# Reading a minibinder's interface with a CggR domain protein

An arginine, long and positively charged, projects from a helix of the target, with another arginine a turn away and a hydrophobic patch alongside. The target is a CggR N-terminal DNA binding domain-containing protein from a Thermoplasmatota archaeon, and its designed partner is an 88-residue minibinder. All structures and binding effects here are computed rather than measured, so they may be mistaken.

Target sequence: MVKHSLTEELRSEMELLDRTVDILTAIKKDQPIGINTLSERLEIESHKVRYSLRLLEKESIIEPTAKGAMITDKHEKFEKELIEELREMENNLEKMITALSE

Starting binder: PGLLGLVAGMIAAFFYDPSYGIEKLVEDAKRVNEKIPSASEEEKAEAAELAKAGHARIIEEAEEAGEELSEKEDMMLWALERFLDEIQ

Predicted starting complex, target first:
Amino acid sequence: MVKHSLTEELRSEMELLDRTVDILTAIKKDQPIGINTLSERLEIESHKVRYSLRLLEKESIIEPTAKGAMITDKHEKFEKELIEELREMENNLEKMITALSE
Amino acid sequence: PGLLGLVAGMIAAFFYDPSYGIEKLVEDAKRVNEKIPSASEEEKAEAAELAKAGHARIIEEAEEAGEELSEKEDMMLWALERFLDEIQ
Repeated sequence: MVKHSLTEELRSEMELLDRTVDILTAIKKDQPIGINTLSERLEIESHKVRYSLRLLEKESIIEPTAKGAMITDKHEKFEKELIEELREMENNLEKMITALSE
Repeated sequence: PGLLGLVAGMIAAFFYDPSYGIEKLVEDAKRVNEKIPSASEEEKAEAAELAKAGHARIIEEAEEAGEELSEKEDMMLWALERFLDEIQ
């Protein structure tokens, strides 16, 4: 796929968000879950797993435990808000596609 | 003990105490982060240098051994990386 300079930073950030959502989803399903297990199941390098875990922990969405990562009671509000933001992004993308197709 | 002592103690235990496990590591990391608001900027800077050195050492030793990181090593890297994020 051809990568344009105009979208390079956005693509990189979307890849990070995608990985972070995958990690959060895996934690919700299988918590407590360790870094090595997340890395193996998702086929994501462990340093990238740690980066996403730090982002989630900084927002208090997950916490470390002796048995691995676990979600907190703040995850539901965060997820609801993120879904809303993602739907807004979908609308903006559709507008751009339509404009360029006209 | 202050922030610098907690960080130094956690790193020393990780490298030199064979009985130091993930449960204690998680507890120590929590205490480290809780101490950050009461630490001076000088103490934060010194603790950051220890954290960076410990982090680098874990990665370098794993690379020299040609081995993947253990869960305990990954947990320690997570703790050190989170600490470094908090003090910046």

The binder meets the site mainly through helix 4, helped by helix 2 and a loop. Each variant is made from, and compared with, the working design, meaning the best so far. Mutations always refer to the binder.

## L77V and D85S

Problem: Is there any binding benefit from L77V with D85S?

Solution: None; the pair is a large predicted liability. In helix 4, L77 rests against target R50 and D85 forms a salt bridge with target R54. With shorter side chains and the charge gone, the binder cannot be placed reliably. Either mutation could be responsible.

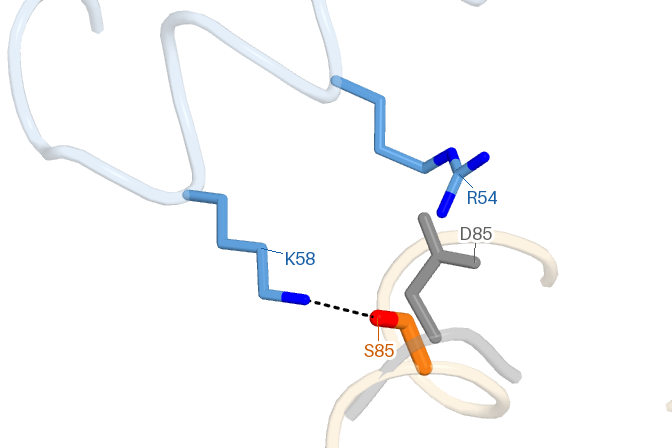
D85S beside target R54 and K58, with the old side chain gray, the new one orange and target residues blue. In every panel, a dashed line is a polar contact in that particular model; a bond that most other predictions lack is treated as absent in the text.

## E23K and E71F

Problem: Evaluate E23K with E71F against the working design.

Solution: The variant probably underperforms it by far. Binder E23, in helix 2, touches target A66, while E71, in helix 4, hydrogen-bonds to the backbone of target I35 and N36. No dependable complex emerges after mutation. Phenylalanine cannot accept those bonds, a plausible cause, though the charge reversal may also contribute.

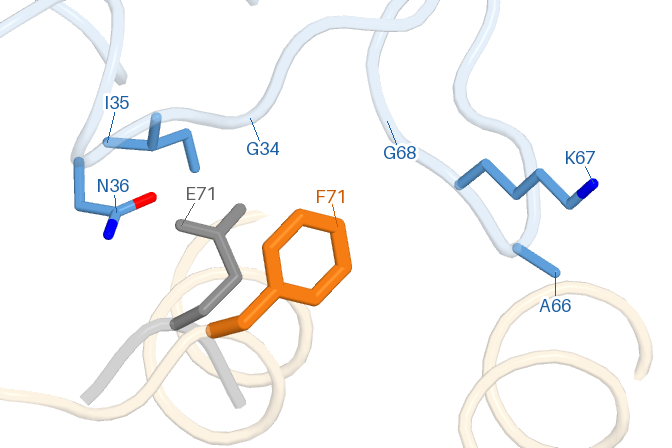
E71F with target G34, I35, N36 and A66.

## V26L

Problem: Rank V26L against the working design: which is predicted to bind more strongly?

Solution: Neither; they look equivalent. Valine in helix 2 lies against target T65, and leucine also reaches target P64. This loop seems to accommodate a larger hydrophobic neighbor without rewarding it, and V26 stays.

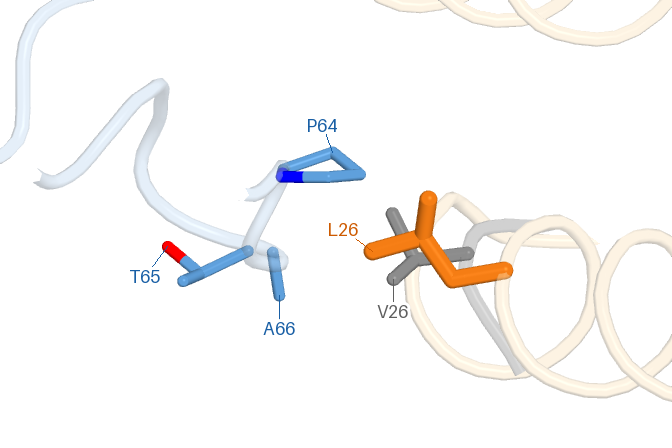
V26L beside target P64, T65 and A66.

## A12F and L80F

Problem: Classify the effect of A12F with L80F on affinity: enhancing, neutral or detrimental?

Solution: Detrimental, as modelled. Neither position, in helices 1 and 4 respectively, consistently touches the target before or after. Binder D85 even gains a salt bridge with target K58, so the contacts do not explain the decline. The added rings might disturb the binder's own packing.

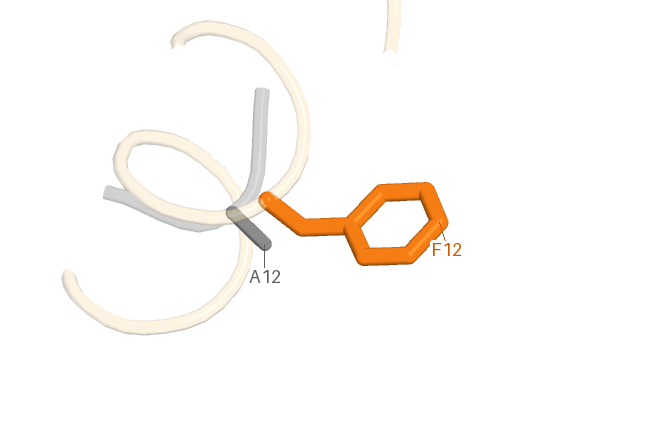
A12F, with no target residue near enough to draw.

## I22L and L69H

Problem: What do I22L and L69H together do to affinity?

Solution: Nothing meaningful; predicted affinity holds steady. Leucine in helix 2 touches target A66 as isoleucine does, and binder loop position 69 keeps its backbone hydrogen bond to target N36. A main-chain bond plausibly tolerates different side chains. Neither mutation is kept.

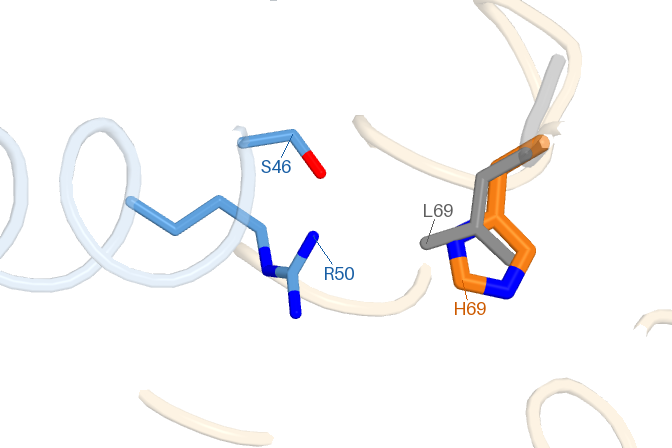
L69H with target S46 and R50.

## D74W

Problem: Should D74W be considered a gain-of-binding variant?

Solution: No, it is predicted to lose binding heavily. D74, in helix 4, sits against target I35 and pairs with the charge of target R50. Tryptophan leaves the binder without a trustworthy placement, probably because its bulky ring fits poorly in this largely polar spot.

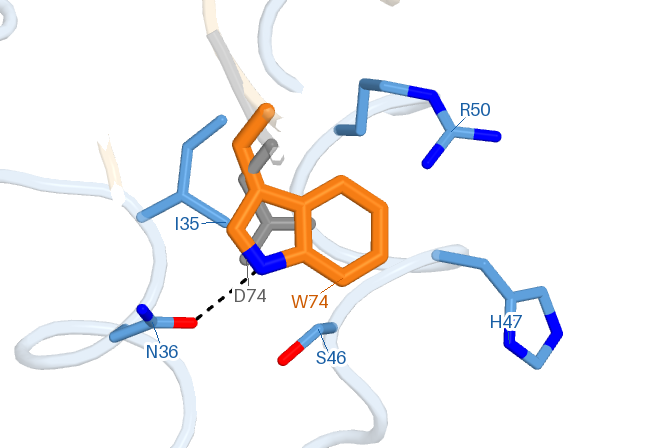
D74W among target I35, N36, S46, H47 and R50.

## D85K

Problem: Does D85K offer any binding benefit?

Solution: None; it is a severe liability in the prediction. The aspartate's salt bridge with target R54 becomes impossible, and the bound arrangement turns uncertain. Lysine likely repels the arginine, though the earlier variant containing D85S suggests that simply losing the acid may matter too.

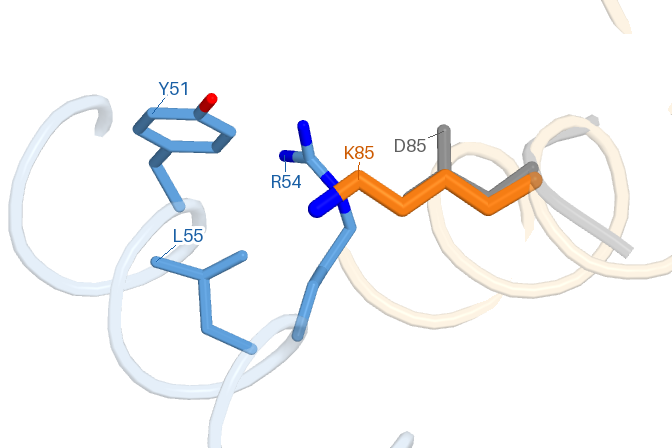
D85K, with the variant overlaid on the earlier design's pose, near target Y51, R54 and L55.

## L77F

Problem: Evaluate how L77F compares with the working design.

Solution: It probably falls far short. Leucine nestles against target R50, whereas phenylalanine yields no convincing complex. Aromatic rings can stack on arginine, but this result and the variant containing L77V suggest that leucine's shape suits the space better.

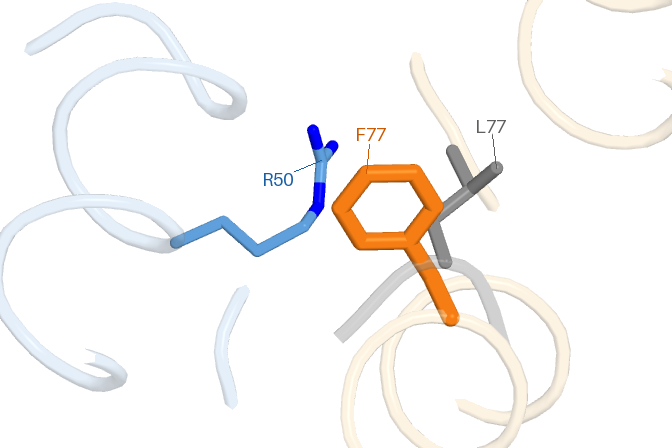
L77F next to target R50.

## E71Q and E81Y

Problem: Which should bind more strongly, the variant with E71Q and E81Y or the working design?

Solution: The working design, by a wide predicted margin. Binder E71 bonds to the backbone of target I35 and N36, and E81, further along helix 4, forms salt bridges with target R50 and R54. The variant finds no reliable seat. Lost negative charge is a likely reason, but the mutations' effects cannot be separated.

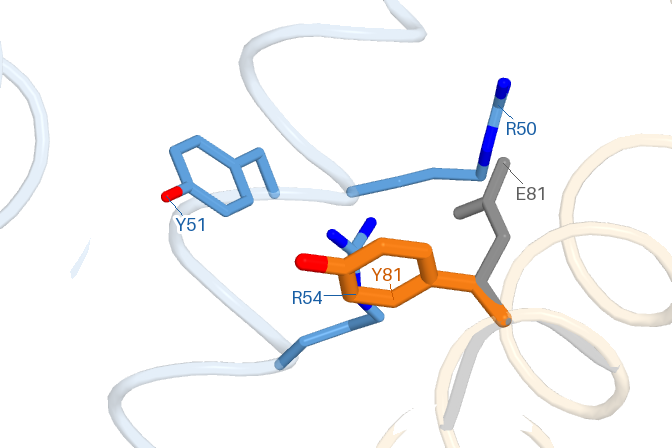
E81Y, with the variant superimposed on the earlier design's pose, beside target R50, Y51 and R54.

## I22P and A79M

Problem: Is the effect of I22P with A79M on affinity enhancing, neutral or detrimental?

Solution: Enhancing, by prediction, and both mutations enter the working design. Proline preserves isoleucine's contact with target A66. In helix 4, A79 has no lasting target contact, but methionine reaches target P64. Binder E71 also gains contact with target N36 and a hydrogen bond to the backbone of target T37. Added hydrophobic contact and a snugger fit may explain the gain, though neither mutation can be credited alone.

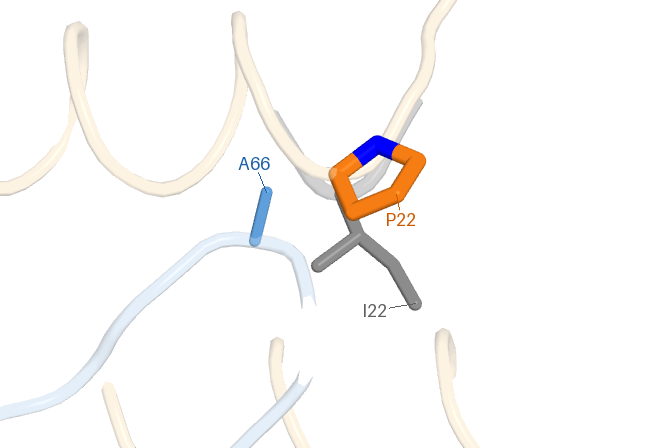
I22P beside target A66.

## D74Q

Problem: What does D74Q do to the binder's affinity?

Solution: It raises the computed affinity and is carried forward. Glutamine still touches target I35, but trades the salt bridge with target R50 for hydrogen bonds to target N36, S46 and R50. Binder D85 also settles against target R54. Unlike tryptophan, a slim amide seems to offer extra reach while satisfying the polar neighbors.

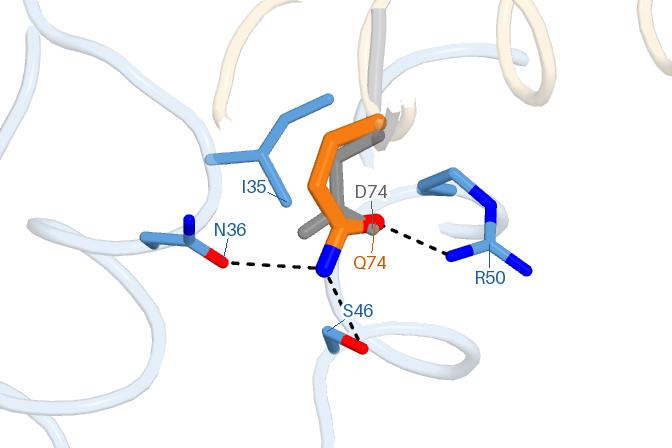
D74Q among target I35, N36, S46 and R50.

## L69M

Problem: Does L69M count as a gain-of-binding variant?

Solution: No, the expected effect is neutral, and L69 stays. The backbone hydrogen bond to target N36 persists with methionine, as it does with histidine, again suggesting that this loop position contributes through its main chain.

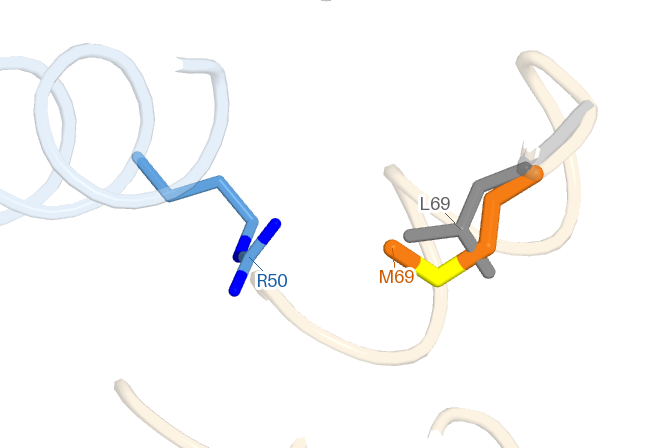
L69M with target R50.

## E81S

Problem: Is any binding benefit expected from E81S?

Solution: None; it is a major predicted liability. Glutamate's salt bridges with target R50 and R54 vanish, and serine merely touches R54. Binder W78 and D85 also stop packing against that arginine, suggesting that glutamate helps hold it in place for its neighbors.

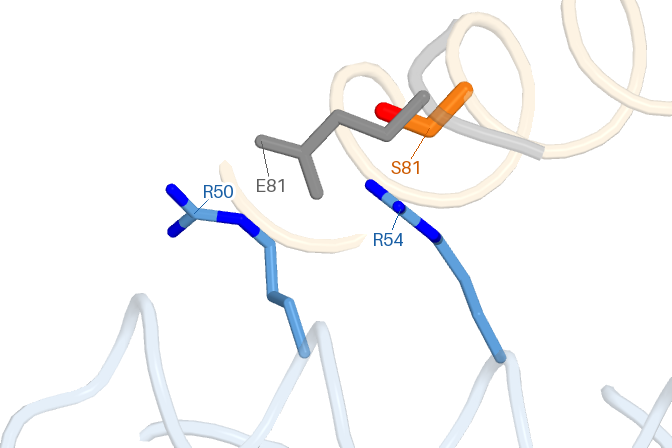
E81S with target R50 and R54.

## S70P and L77F

Problem: Evaluate S70P with L77F relative to the working design.

Solution: The variant probably underperforms it. Binder loop position 70 only grazes target N36 either way, and phenylalanine retains leucine's contact with target R50. However, binder E71 loses its packing on target N36 and its bond to target T37, and binder M75 parts from target A66. L77F is suspect given its earlier result, but the working design has since changed and proline may contribute.

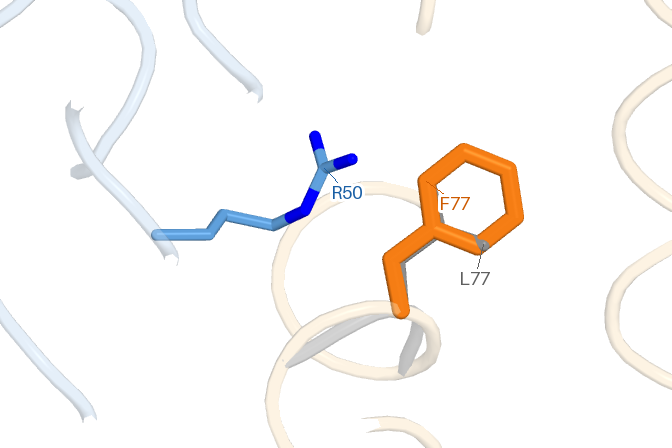
L77F beside target R50.

## I58V

Problem: Rank I58V and the working design by expected binding strength.

Solution: They look equivalent in the prediction, so I58 remains. Neither side chain at this helix 3 position makes sustained contact with the target. Binder M75 loses its contact with target A66, apparently at little cost.

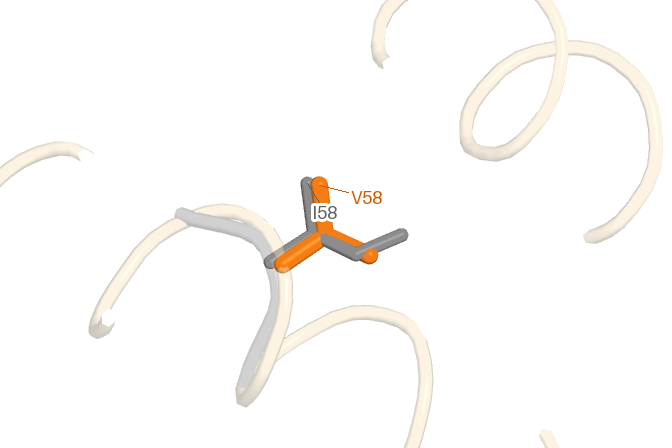
I58V, with no target residue within drawing distance.

## V26K

Problem: Classify V26K as enhancing, neutral or detrimental to affinity.

Solution: It is predicted to be detrimental. Lysine gives up valine's contact with target T65, instead touching target P64 and hydrogen-bonding to its backbone. Binder M75 also leaves target A66. Since leucine is tolerated here, the new bond may not repay the cost of partly burying a charge.

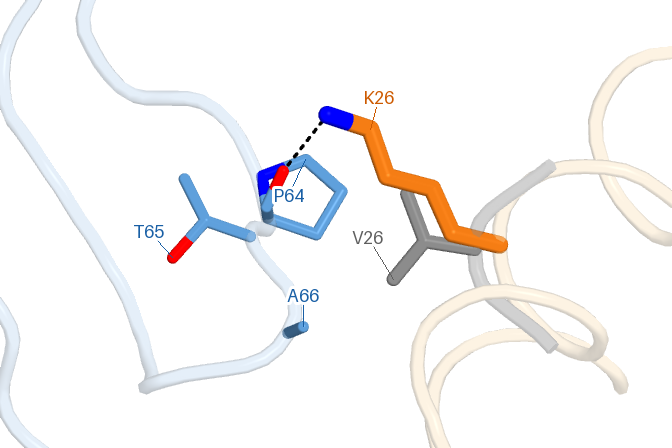
V26K alongside target P64, T65 and A66.

## W78S

Problem: What does W78S do to affinity for the target?

Solution: It sharply lowers the modelled affinity. W78, in helix 4, packs among target I35, L53, R54, E57, I62, P64 and A69, and hydrogen-bonds to that same E57. With serine, no credible binding mode remains. So small a side chain presumably leaves the hydrophobic patch unfilled.

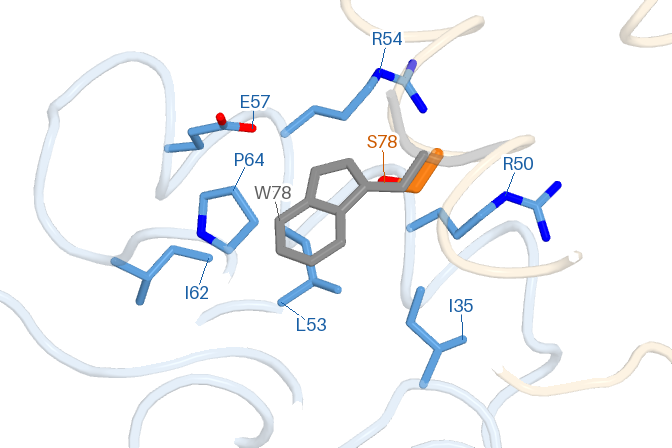
W78S, with the variant placed on the earlier design's pose, among target I35, L53, R54, E57, I62 and P64.

## E81D

Problem: Should E81D be regarded as a gain-of-binding variant?

Solution: No, it loses predicted binding. Aspartate keeps the salt bridge with target R50 but only touches target R54, which also loses contact with binder W78. A new salt bridge from binder D85 to target K58 does not compensate. The shorter acid seems unable to span the arginines.

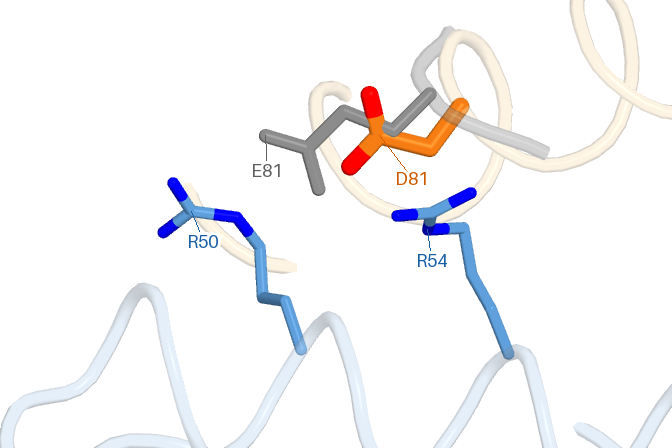
E81D beside target R50 and R54.

## E81K

Problem: Does E81K bring any binding benefit?

Solution: None; it is computed to be a large liability. Where glutamate bridges target R50 and R54, lysine makes no stable target contact, and binder V26 separates from target T65. Repulsion between lysine and the arginines is the likely cause.

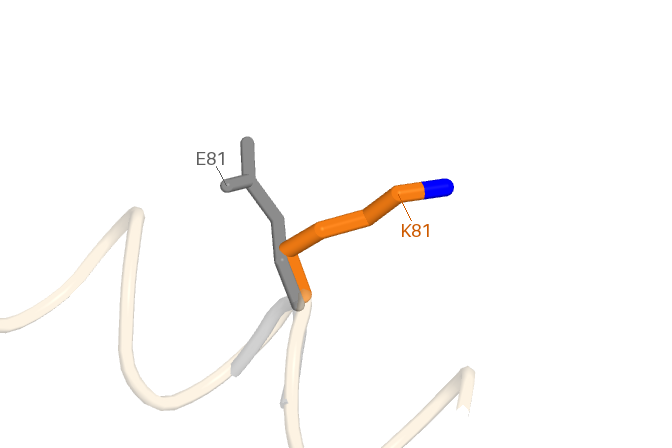
E81K, with the old binder overlaid on the new pose and no target residue close enough to draw.

## The resulting design

The best design carries I22P, D74Q and A79M. It is predicted to far outperform the starting binder, and its interface is modelled with confidence.

Final sequence: PGLLGLVAGMIAAFFYDPSYGPEKLVEDAKRVNEKIPSASEEEKAEAAELAKAGHARIIEEAEEAGEELSEKEQMMLWMLERFLDEIQ

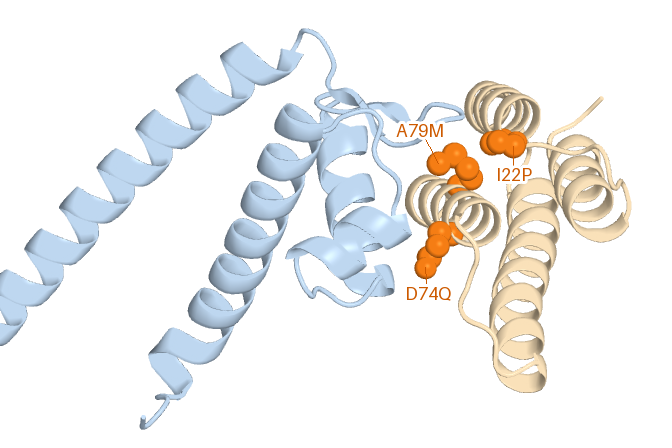
The whole final complex, with the target pale blue, the binder pale orange and the side chains changed by I22P, D74Q and A79M as orange spheres.

## What this target wants from a binder

The predictions favor a helix that combines a large hydrophobic anchor with well-placed acids. Binder W78 covers the patch around target I35, L53 and I62. Binder E81 appears to need both its charge and its length to span target R50 and R54, supported by an acid at binder position 85 and leucine at 77. Binder E71 engages the target backbone from I35 to T37, although its importance is inferred only from paired mutations.

At binder position 74, the predictions prefer glutamine's hydrogen bonds to aspartate's salt bridge. Facing target P64 to A66, they favor binder P22 and M79, tested only together, with valine or leucine at binder position 26. Binder positions 58 and 69 tolerate the replacements tried without benefit.

On these predictions, the binder changes to avoid are lysine at 26, 81 or 85, shorter side chains at 78 or 81, bulky rings at 74 or 77, and paired phenylalanines at 12 and 80.